Target, the Rep endonuclease domain of Para-Rep C3 from Milk vetch dwarf C3 alphasatellite: TVQSTCWVFTLNFKGEIPILPFNERVQYACWQHERVGHDHLQGFIQMKAQQSLGQMKAIIPGAHFEKMRALNSDQAKAYAMKEDTRIEGPWEYGKY

Starting antibody Fv, with heavy (HC) and light (LC) chains each numbered sequentially: VH: EVTLKESGPALVKPTQTLTLTCTFSGFPPTKSSMNAGWIRQPPGKALEWLANIYARDRKYYNPSLKNRLTISKDTSKNQVVLTMTNMDPVDTATYYCARLQPPLFTVWGQGTMVTVSS VL: DIQMTQSPSSLSASVGDRVTITCLASEDLSKRLAWYQQKPGKAPKLLIYAASALQSGVPSRFSGSGSGTDYTLTISSLQPEDFATYYCQQLSYKPSTFGGGTKVEIK

Co-folded model of the target and the binder:
């Protein structure tokens, strides 16, 4: 079973920007509204402890996740905050 | 961490225009991350939303006050500005700015007390 | 405009008590509701969003629940620092509106 503390996510949506209901196991997250053909949230999320893909999908239902190694977290955060496709944001939760 | 600070006059005379400035600090601001709202609170009373400004200069105003309010951004100065015309003693309140992570006000400034009197 | 009715308007409680504050909306909010805490002389602080999600750094004794038009903030064991006024805010409709507030006082 794949586990990680660090993940990149994409959440497709239509209409209003989704509110992401993070829980106490989330250390940090940043995300933004991007549009490349379709509207989506692009984000980075760092957990306090190792989480499986299923646990991540319980936090942000409908999102696609990619596992990141912890030492790549700065790169993953920078990717989630990239400007070229940004419509709005970035937004943050917690402390990195 | 992001912090916000309101600035403006503490005393305004009736009929004058109030201009309040909200200054963002604590991270490299971008035009799309400087979304903010203004909320006021008369002494001893509940919070009243005034205006929001979003990315791409989208603006929303409290309908009961919309003829009196203007909100704008100055991204070169990391500021959001509120102007309220024709001030009256009933407008005496603490005025707050807050960072808008739509639709949430996630970080608030300390507030600035504005008294409207002769 | 969406009307937000908060009850009670004030309450007195002792340290250690369970406190429940309610917020009733005139329209279905689909859980797009936030709770704020405001201490005297201070700015409001976000506690709960999306009806039940805890903002980062907020103690776990705070919880939110509800759906539709009925929402509740609960403090499971009241602490001295929790004496404050609490506000709900609906996030579904423009203009976004606040409840009238609930003042929690020491008994």

Every structure and binding outcome here is predicted rather than measured.

What do HC S32→L in CDR-H1 and LC Y49→K in the framework do to the starting design?

Prediction: The antibody is far less likely to bind, by the model. HC S32 hydrogen-bonds to the backbone of target G89, while LC Y49 rests against target I19 and P21 and bonds to the L20 and F22 backbone. The variant cannot be placed reliably, and either swap could be responsible.

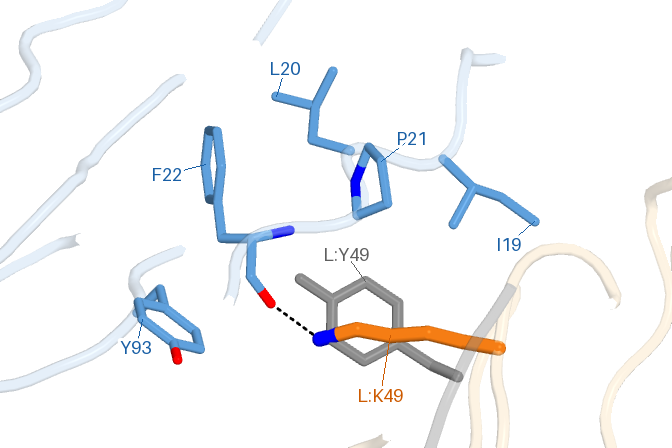
LC Y49→K beside target I19, L20, P21, F22 and Y93, with the old side chain gray, the new orange and the target blue. Only one of the repeated predictions is pictured each time, with dashes for its possible hydrogen bonds; some don't hold up in repeat predictions, and the text doesn't count them.

How do HC R56→N in CDR-H2 and HC P103→N in CDR-H3 fare?

Prediction: The calculation strongly disfavors them. In the parent, HC R56 grazes target R86 and I87, and HC P103 lies against target I19. No dependable pose emerges, perhaps because polar asparagine suits those isoleucines poorly.

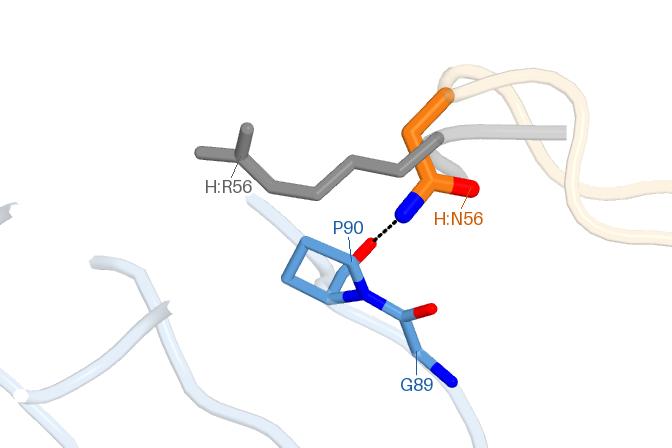
HC R56→N near target G89 and P90, with the parent overlaid on the new pose.

What follows from HC Y54→R in CDR-H2 with LC A53→S in CDR-L2?

Prediction: The modelled interface improves greatly, and this becomes the parent. Where tyrosine only brushes target E88, HC R54 packs against it and forms a salt bridge. The HC A55 backbone also bonds to target E88, and HC R56 settles against target I87. LC S53 keeps alanine's contact with target P21, so the new charge pair is the likelier cause.

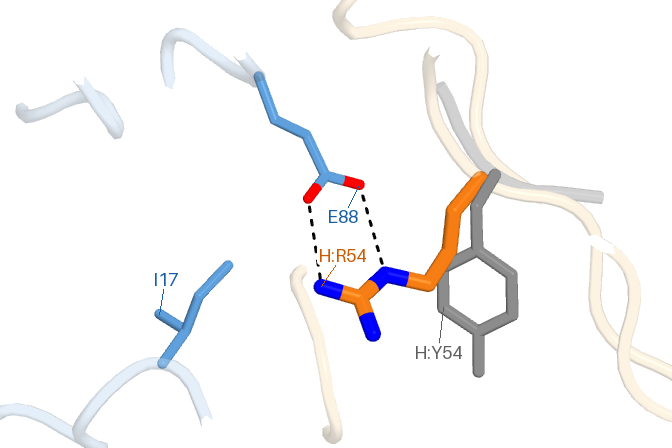
HC Y54→R beside target I17 and E88.

What happens with HC K31→P and N35→D in CDR-H1, plus HC P103→L?

Prediction: The trio is expected to reduce affinity. HC P31 meets target R86, and HC L103 reaches target E16 as well as I19. However, HC D35 trades a hydrogen bond to target E88 for a nearby like charge, and backbone hydrogen bonds to target L20, E88 and G89 disappear.

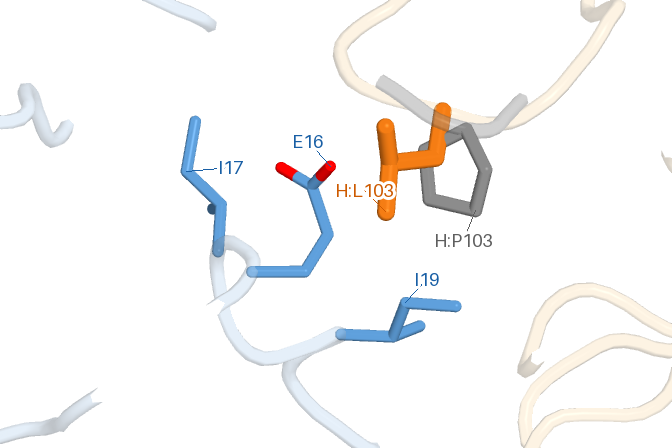
HC P103→L beside target E16, I17 and I19.

And HC K31→P with just HC P103→L?

Prediction: This pair is also disfavored by the calculation. HC P31 makes no lasting contact, and HC L103 again spans target E16 and I19. The HC A55 and LC L54 backbones lose their bonds to target E88 and Y93, respectively, which may outweigh the added packing.

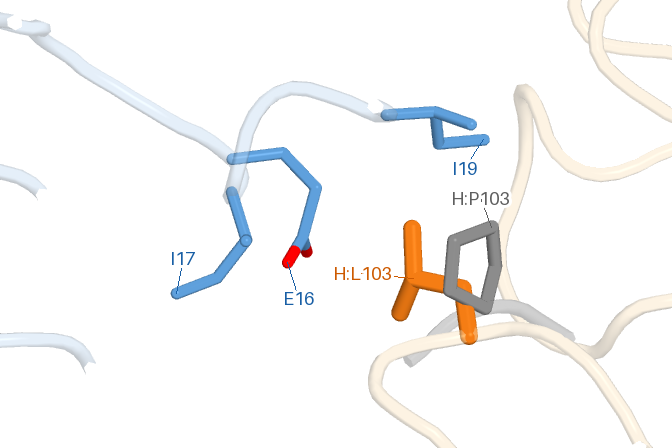
HC P103→L with target E16, I17 and I19.

How does the model treat HC S33→Y in CDR-H1 with LC L54→V in CDR-L2?

Prediction: Binding is about as likely as before, by the model, so the parent stays. HC Y33 exchanges a backbone bond with target G89 for packing against R86, G89 and P90. LC V54 retains the bond to target Y93, which uses the binder's backbone. Gains and losses appear to cancel.

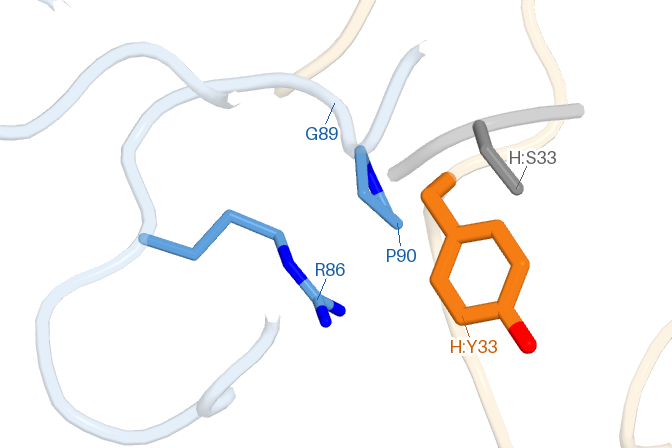
HC S33→Y beside target R86, G89 and P90.

What if HC S32→G accompanies HC K31→P and P103→L?

Prediction: The modelled interface deteriorates. HC G32 holds target G89 through its backbone, HC P31 has no stable partner, and HC L103 covers target E16 and I19. Possible costs are the lost bond from HC A55 to target E88 and repulsion between HC R56 and target R35.

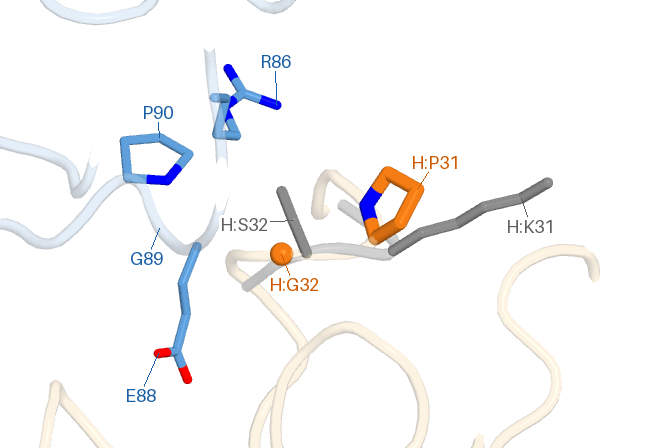
HC S32→G and K31→P near target R86, E88, G89 and P90.

What comes of HC K31→P and N35→D with HC Y60→F in CDR-H2?

Prediction: The calculation slightly favors them, and all three carry forward. The contacts do not explain why: HC positions 31 and 60 have no steady partner before or after, and HC D35 again replaces a hydrogen bond with a like charge near target E88. By inference, HC L103 is the main suspect in the earlier trials containing it.

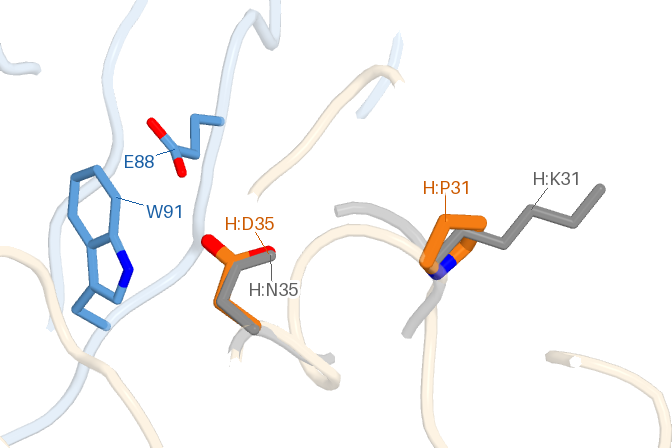
HC N35→D and K31→P near target E88 and W91.

What is the effect of HC R58→H in CDR-H2 with LC Y49→F?

Prediction: These swaps are expected to enhance affinity slightly and join the parent. HC H58 gives up a salt bridge to target E88, though HC R54 keeps its own. Lacking the hydroxyl, LC F49 loses the bonds to the target L20 and F22 backbone and shifts its packing from I19 and Y93 to F22 and Y93. That aromatic cluster may compensate, as may a new bond from LC R32 to the target I17 backbone.

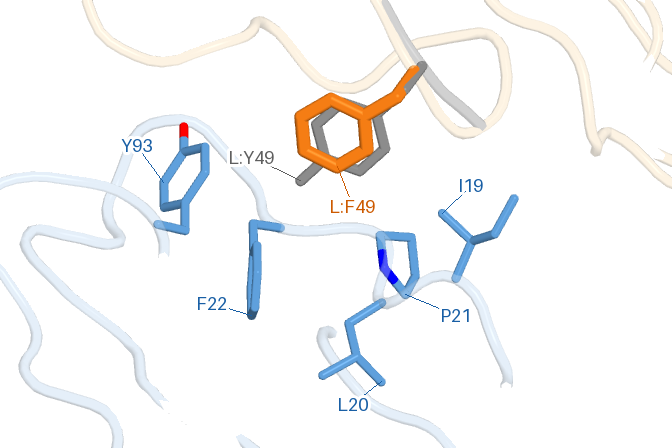
LC Y49→F beside target I19, L20, P21, F22 and Y93.

Where do HC R54→Y and R56→Q lead?

Prediction: By the model, binding becomes much less likely. The parent's arginines engage target E88 and I87, and without them no trustworthy pose is found. With HC R58 already gone, target E88 has lost both salt-bridge partners, a plausible cause.

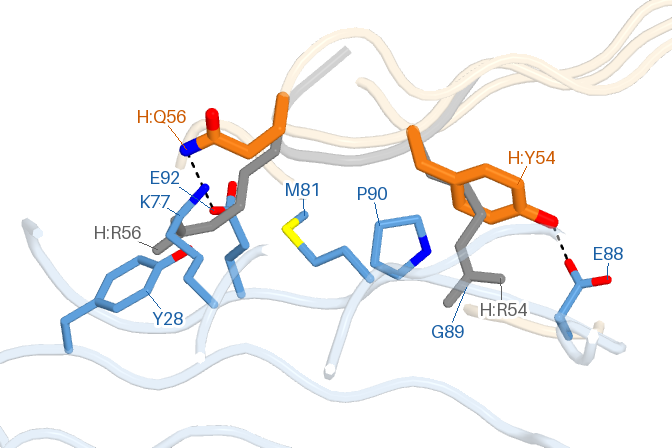
HC R54→Y and R56→Q near target Y28, K77, M81, E88, G89, P90 and E92, with the parent overlaid on the new pose.

How about LC F49→E with LC L91→F in CDR-L3?

Prediction: The pair is expected to reduce affinity sharply, and its placement is uncertain. Glutamate puts a charge where a ring meets target F22 and Y93, probably a poor match. LC L91 only skims target I19, and a bulkier residue there might also interfere.

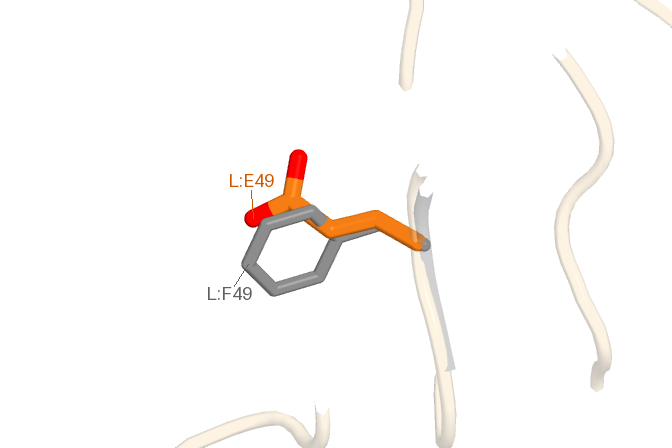
LC F49→E, with the parent overlaid on the new pose.

What do HC S32→R and LC A50→Q in CDR-L2 bring?

Prediction: The calculation disfavors them. HC R32 leaves serine's partners, target E88 and G89, for M81 and a salt bridge with E92, close to the like-charged K77. LC Q50 contacts target I19 instead of P21, and LC F49 loses target F22. The longer side chains may displace the binder.

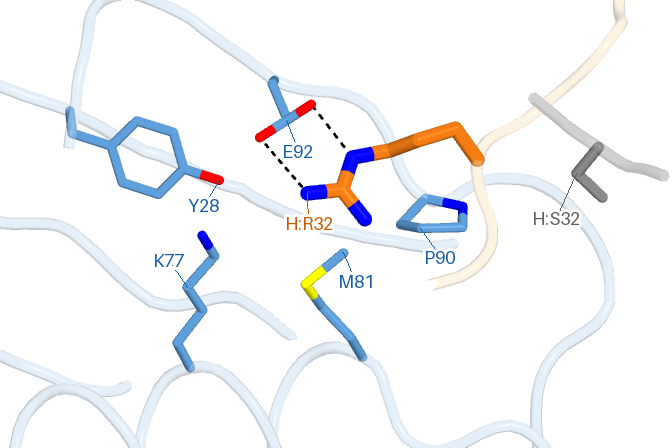
HC S32→R near target Y28, K77, M81, P90 and E92, with the parent overlaid on the new pose.

What results from HC P29→L in CDR-H1 with LC F49→Y?

Prediction: This variant is less likely to bind, by the model. HC position 29 has no lasting contact either way. LC Y49 regains target I19 and the backbone bonds to L20 and F22, but stops packing against F22 and Y93. HC R54 also loses its packing against target E88, so the added hydrogen bonds may come at the expense of fit.

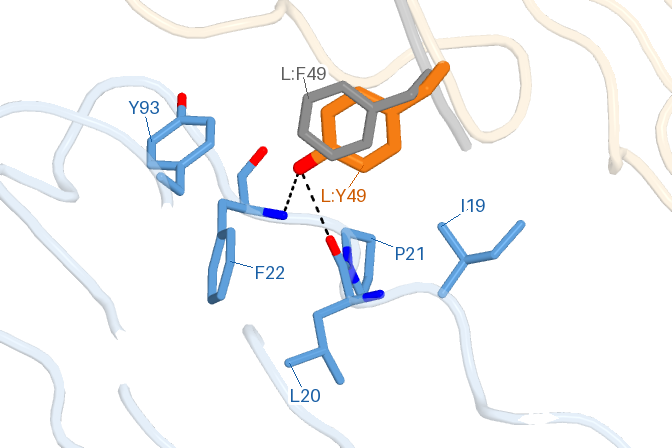
LC F49→Y beside target I19, L20, P21, F22 and Y93.

And LC F49→Y with LC P95→T in CDR-L3?

Prediction: The modelled interface deteriorates markedly. LC Y49 recovers target I19 and both backbone bonds while keeping Y93, but hydrogen bonds from HC S32 to target G89 and LC R32 to target I17 vanish. Neither residue at LC position 95 steadily touches the target, so losing proline may act through loop shape.

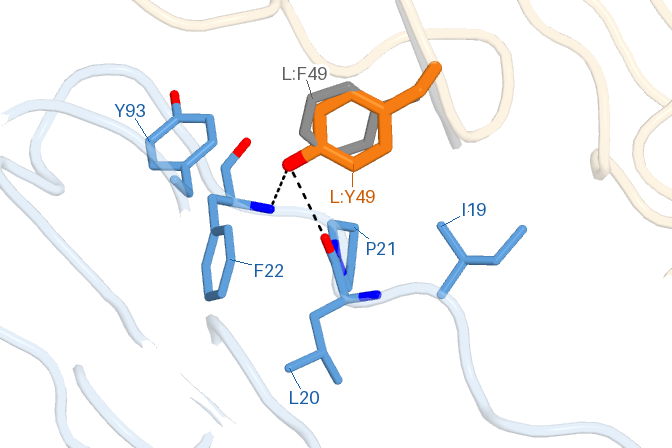
LC F49→Y with target I19, L20, P21, F22 and Y93.

How do HC Q101→F and P102→I in CDR-H3 compare with the parent?

Prediction: They are heavily disfavored by the calculation. Both positions still touch target W91, and HC F101 adds packing against target W31 and E92, but glutamine's bond to the E92 backbone is gone. HC S32, R54 and A55 all lose packing against target E88, suggesting that the added bulk unsettles neighboring loops.

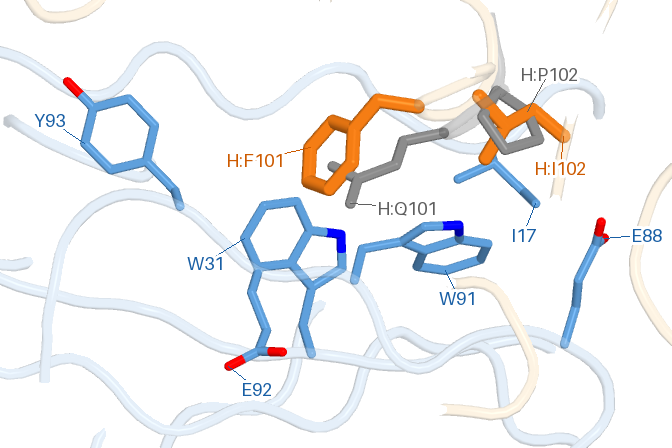
HC Q101→F and P102→I among target I17, W31, E88, W91, E92 and Y93.

What about HC S32→N, LC S56→L in CDR-L2 and LC K94→R in CDR-L3?

Prediction: A slight reduction in affinity is expected. HC N32 keeps the bond to target G89 but packs there instead of against E88. Glancing contacts firm up, as LC L56 leans on target Y93 and G94 and LC R94 forms a salt bridge with target E16. These contacts offer no clear reason for the dip.

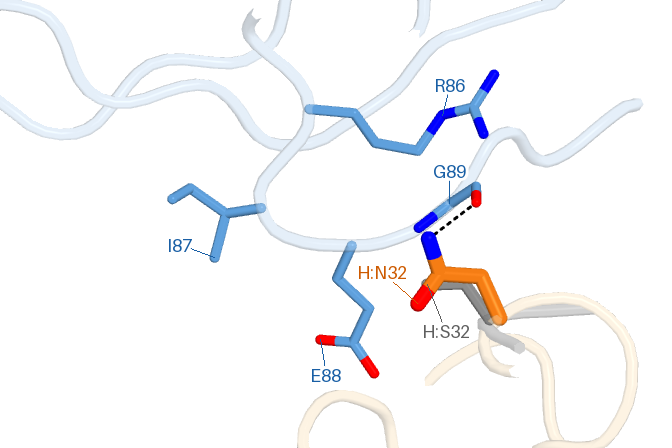
HC S32→N beside target R86, I87, E88 and G89.

What does HC R54→K do together with LC L91→I?

Prediction: By the model, the variant is far less likely to bind. HC K54 preserves the packing and salt bridge with target E88, and LC I91 sits more firmly against target I19. HC S32 and A55 lose their packing against target E88, hinting that charge alone is not enough, though the contacts hardly account for so large a drop.

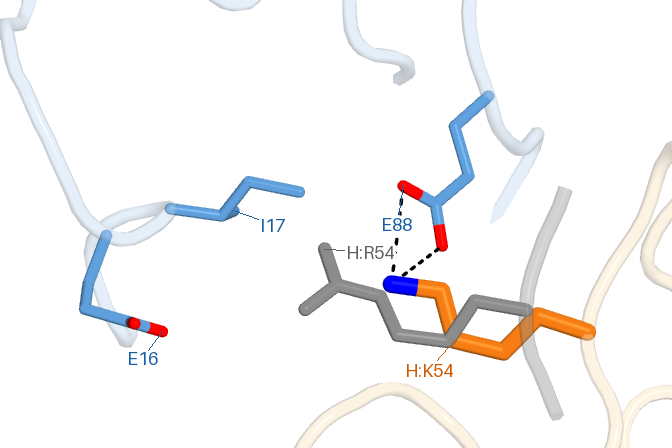
HC R54→K beside target E16, I17 and E88.

The best design overall, strongly favored by the calculation over the start and with a confidently modelled interface, carries HC K31→P, N35→D, Y54→R, R58→H and Y60→F, plus LC Y49→F and A53→S: VH: EVTLKESGPALVKPTQTLTLTCTFSGFPPTPSSMDAGWIRQPPGKALEWLANIRARDHKFYNPSLKNRLTISKDTSKNQVVLTMTNMDPVDTATYYCARLQPPLFTVWGQGTMVTVSS VL: DIQMTQSPSSLSASVGDRVTITCLASEDLSKRLAWYQQKPGKAPKLLIFAASSLQSGVPSRFSGSGSGTDYTLTISSLQPEDFATYYCQQLSYKPSTFGGGTKVEIK

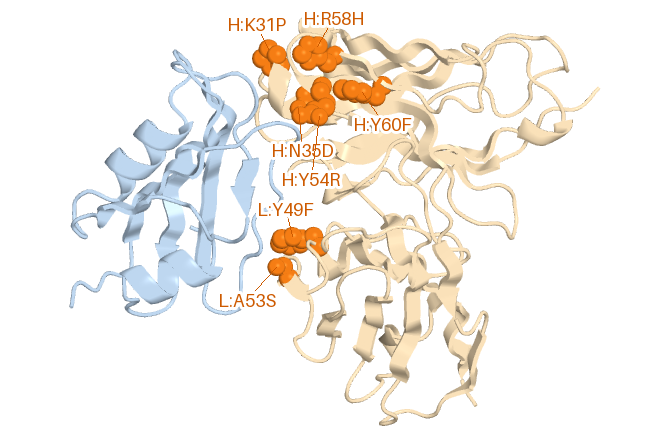
The final complex, with the target pale blue, the binder pale orange and side chains that differ from the start as orange spheres.

Since no swap is tested alone, preferences at single positions are inferences. The predictions favor surrounding target E88 with arginine at HC 54 and small residues at HC 32 and 55, with HC S32 bonding to the target G89 backbone and HC R56 resting on target I87. In CDR-H3, they favor HC Q101 for the target E92 backbone and compact prolines at HC 102 and 103 against target W91 and I19.

On the light chain, they favor phenylalanine at LC 49 against target F22 and Y93, a small residue at LC 50 beside target P21, and hydrogen bonds from LC R32, S53 and L54 to target I17, F22 and Y93, respectively.

They disfavor designs that put a charge at LC 49, add bulk at HC 32 or 101–103, or replace HC R54, HC R56 or LC P95. Extra contacts elsewhere do not rescue designs whose modelled hold on target E88 loosens.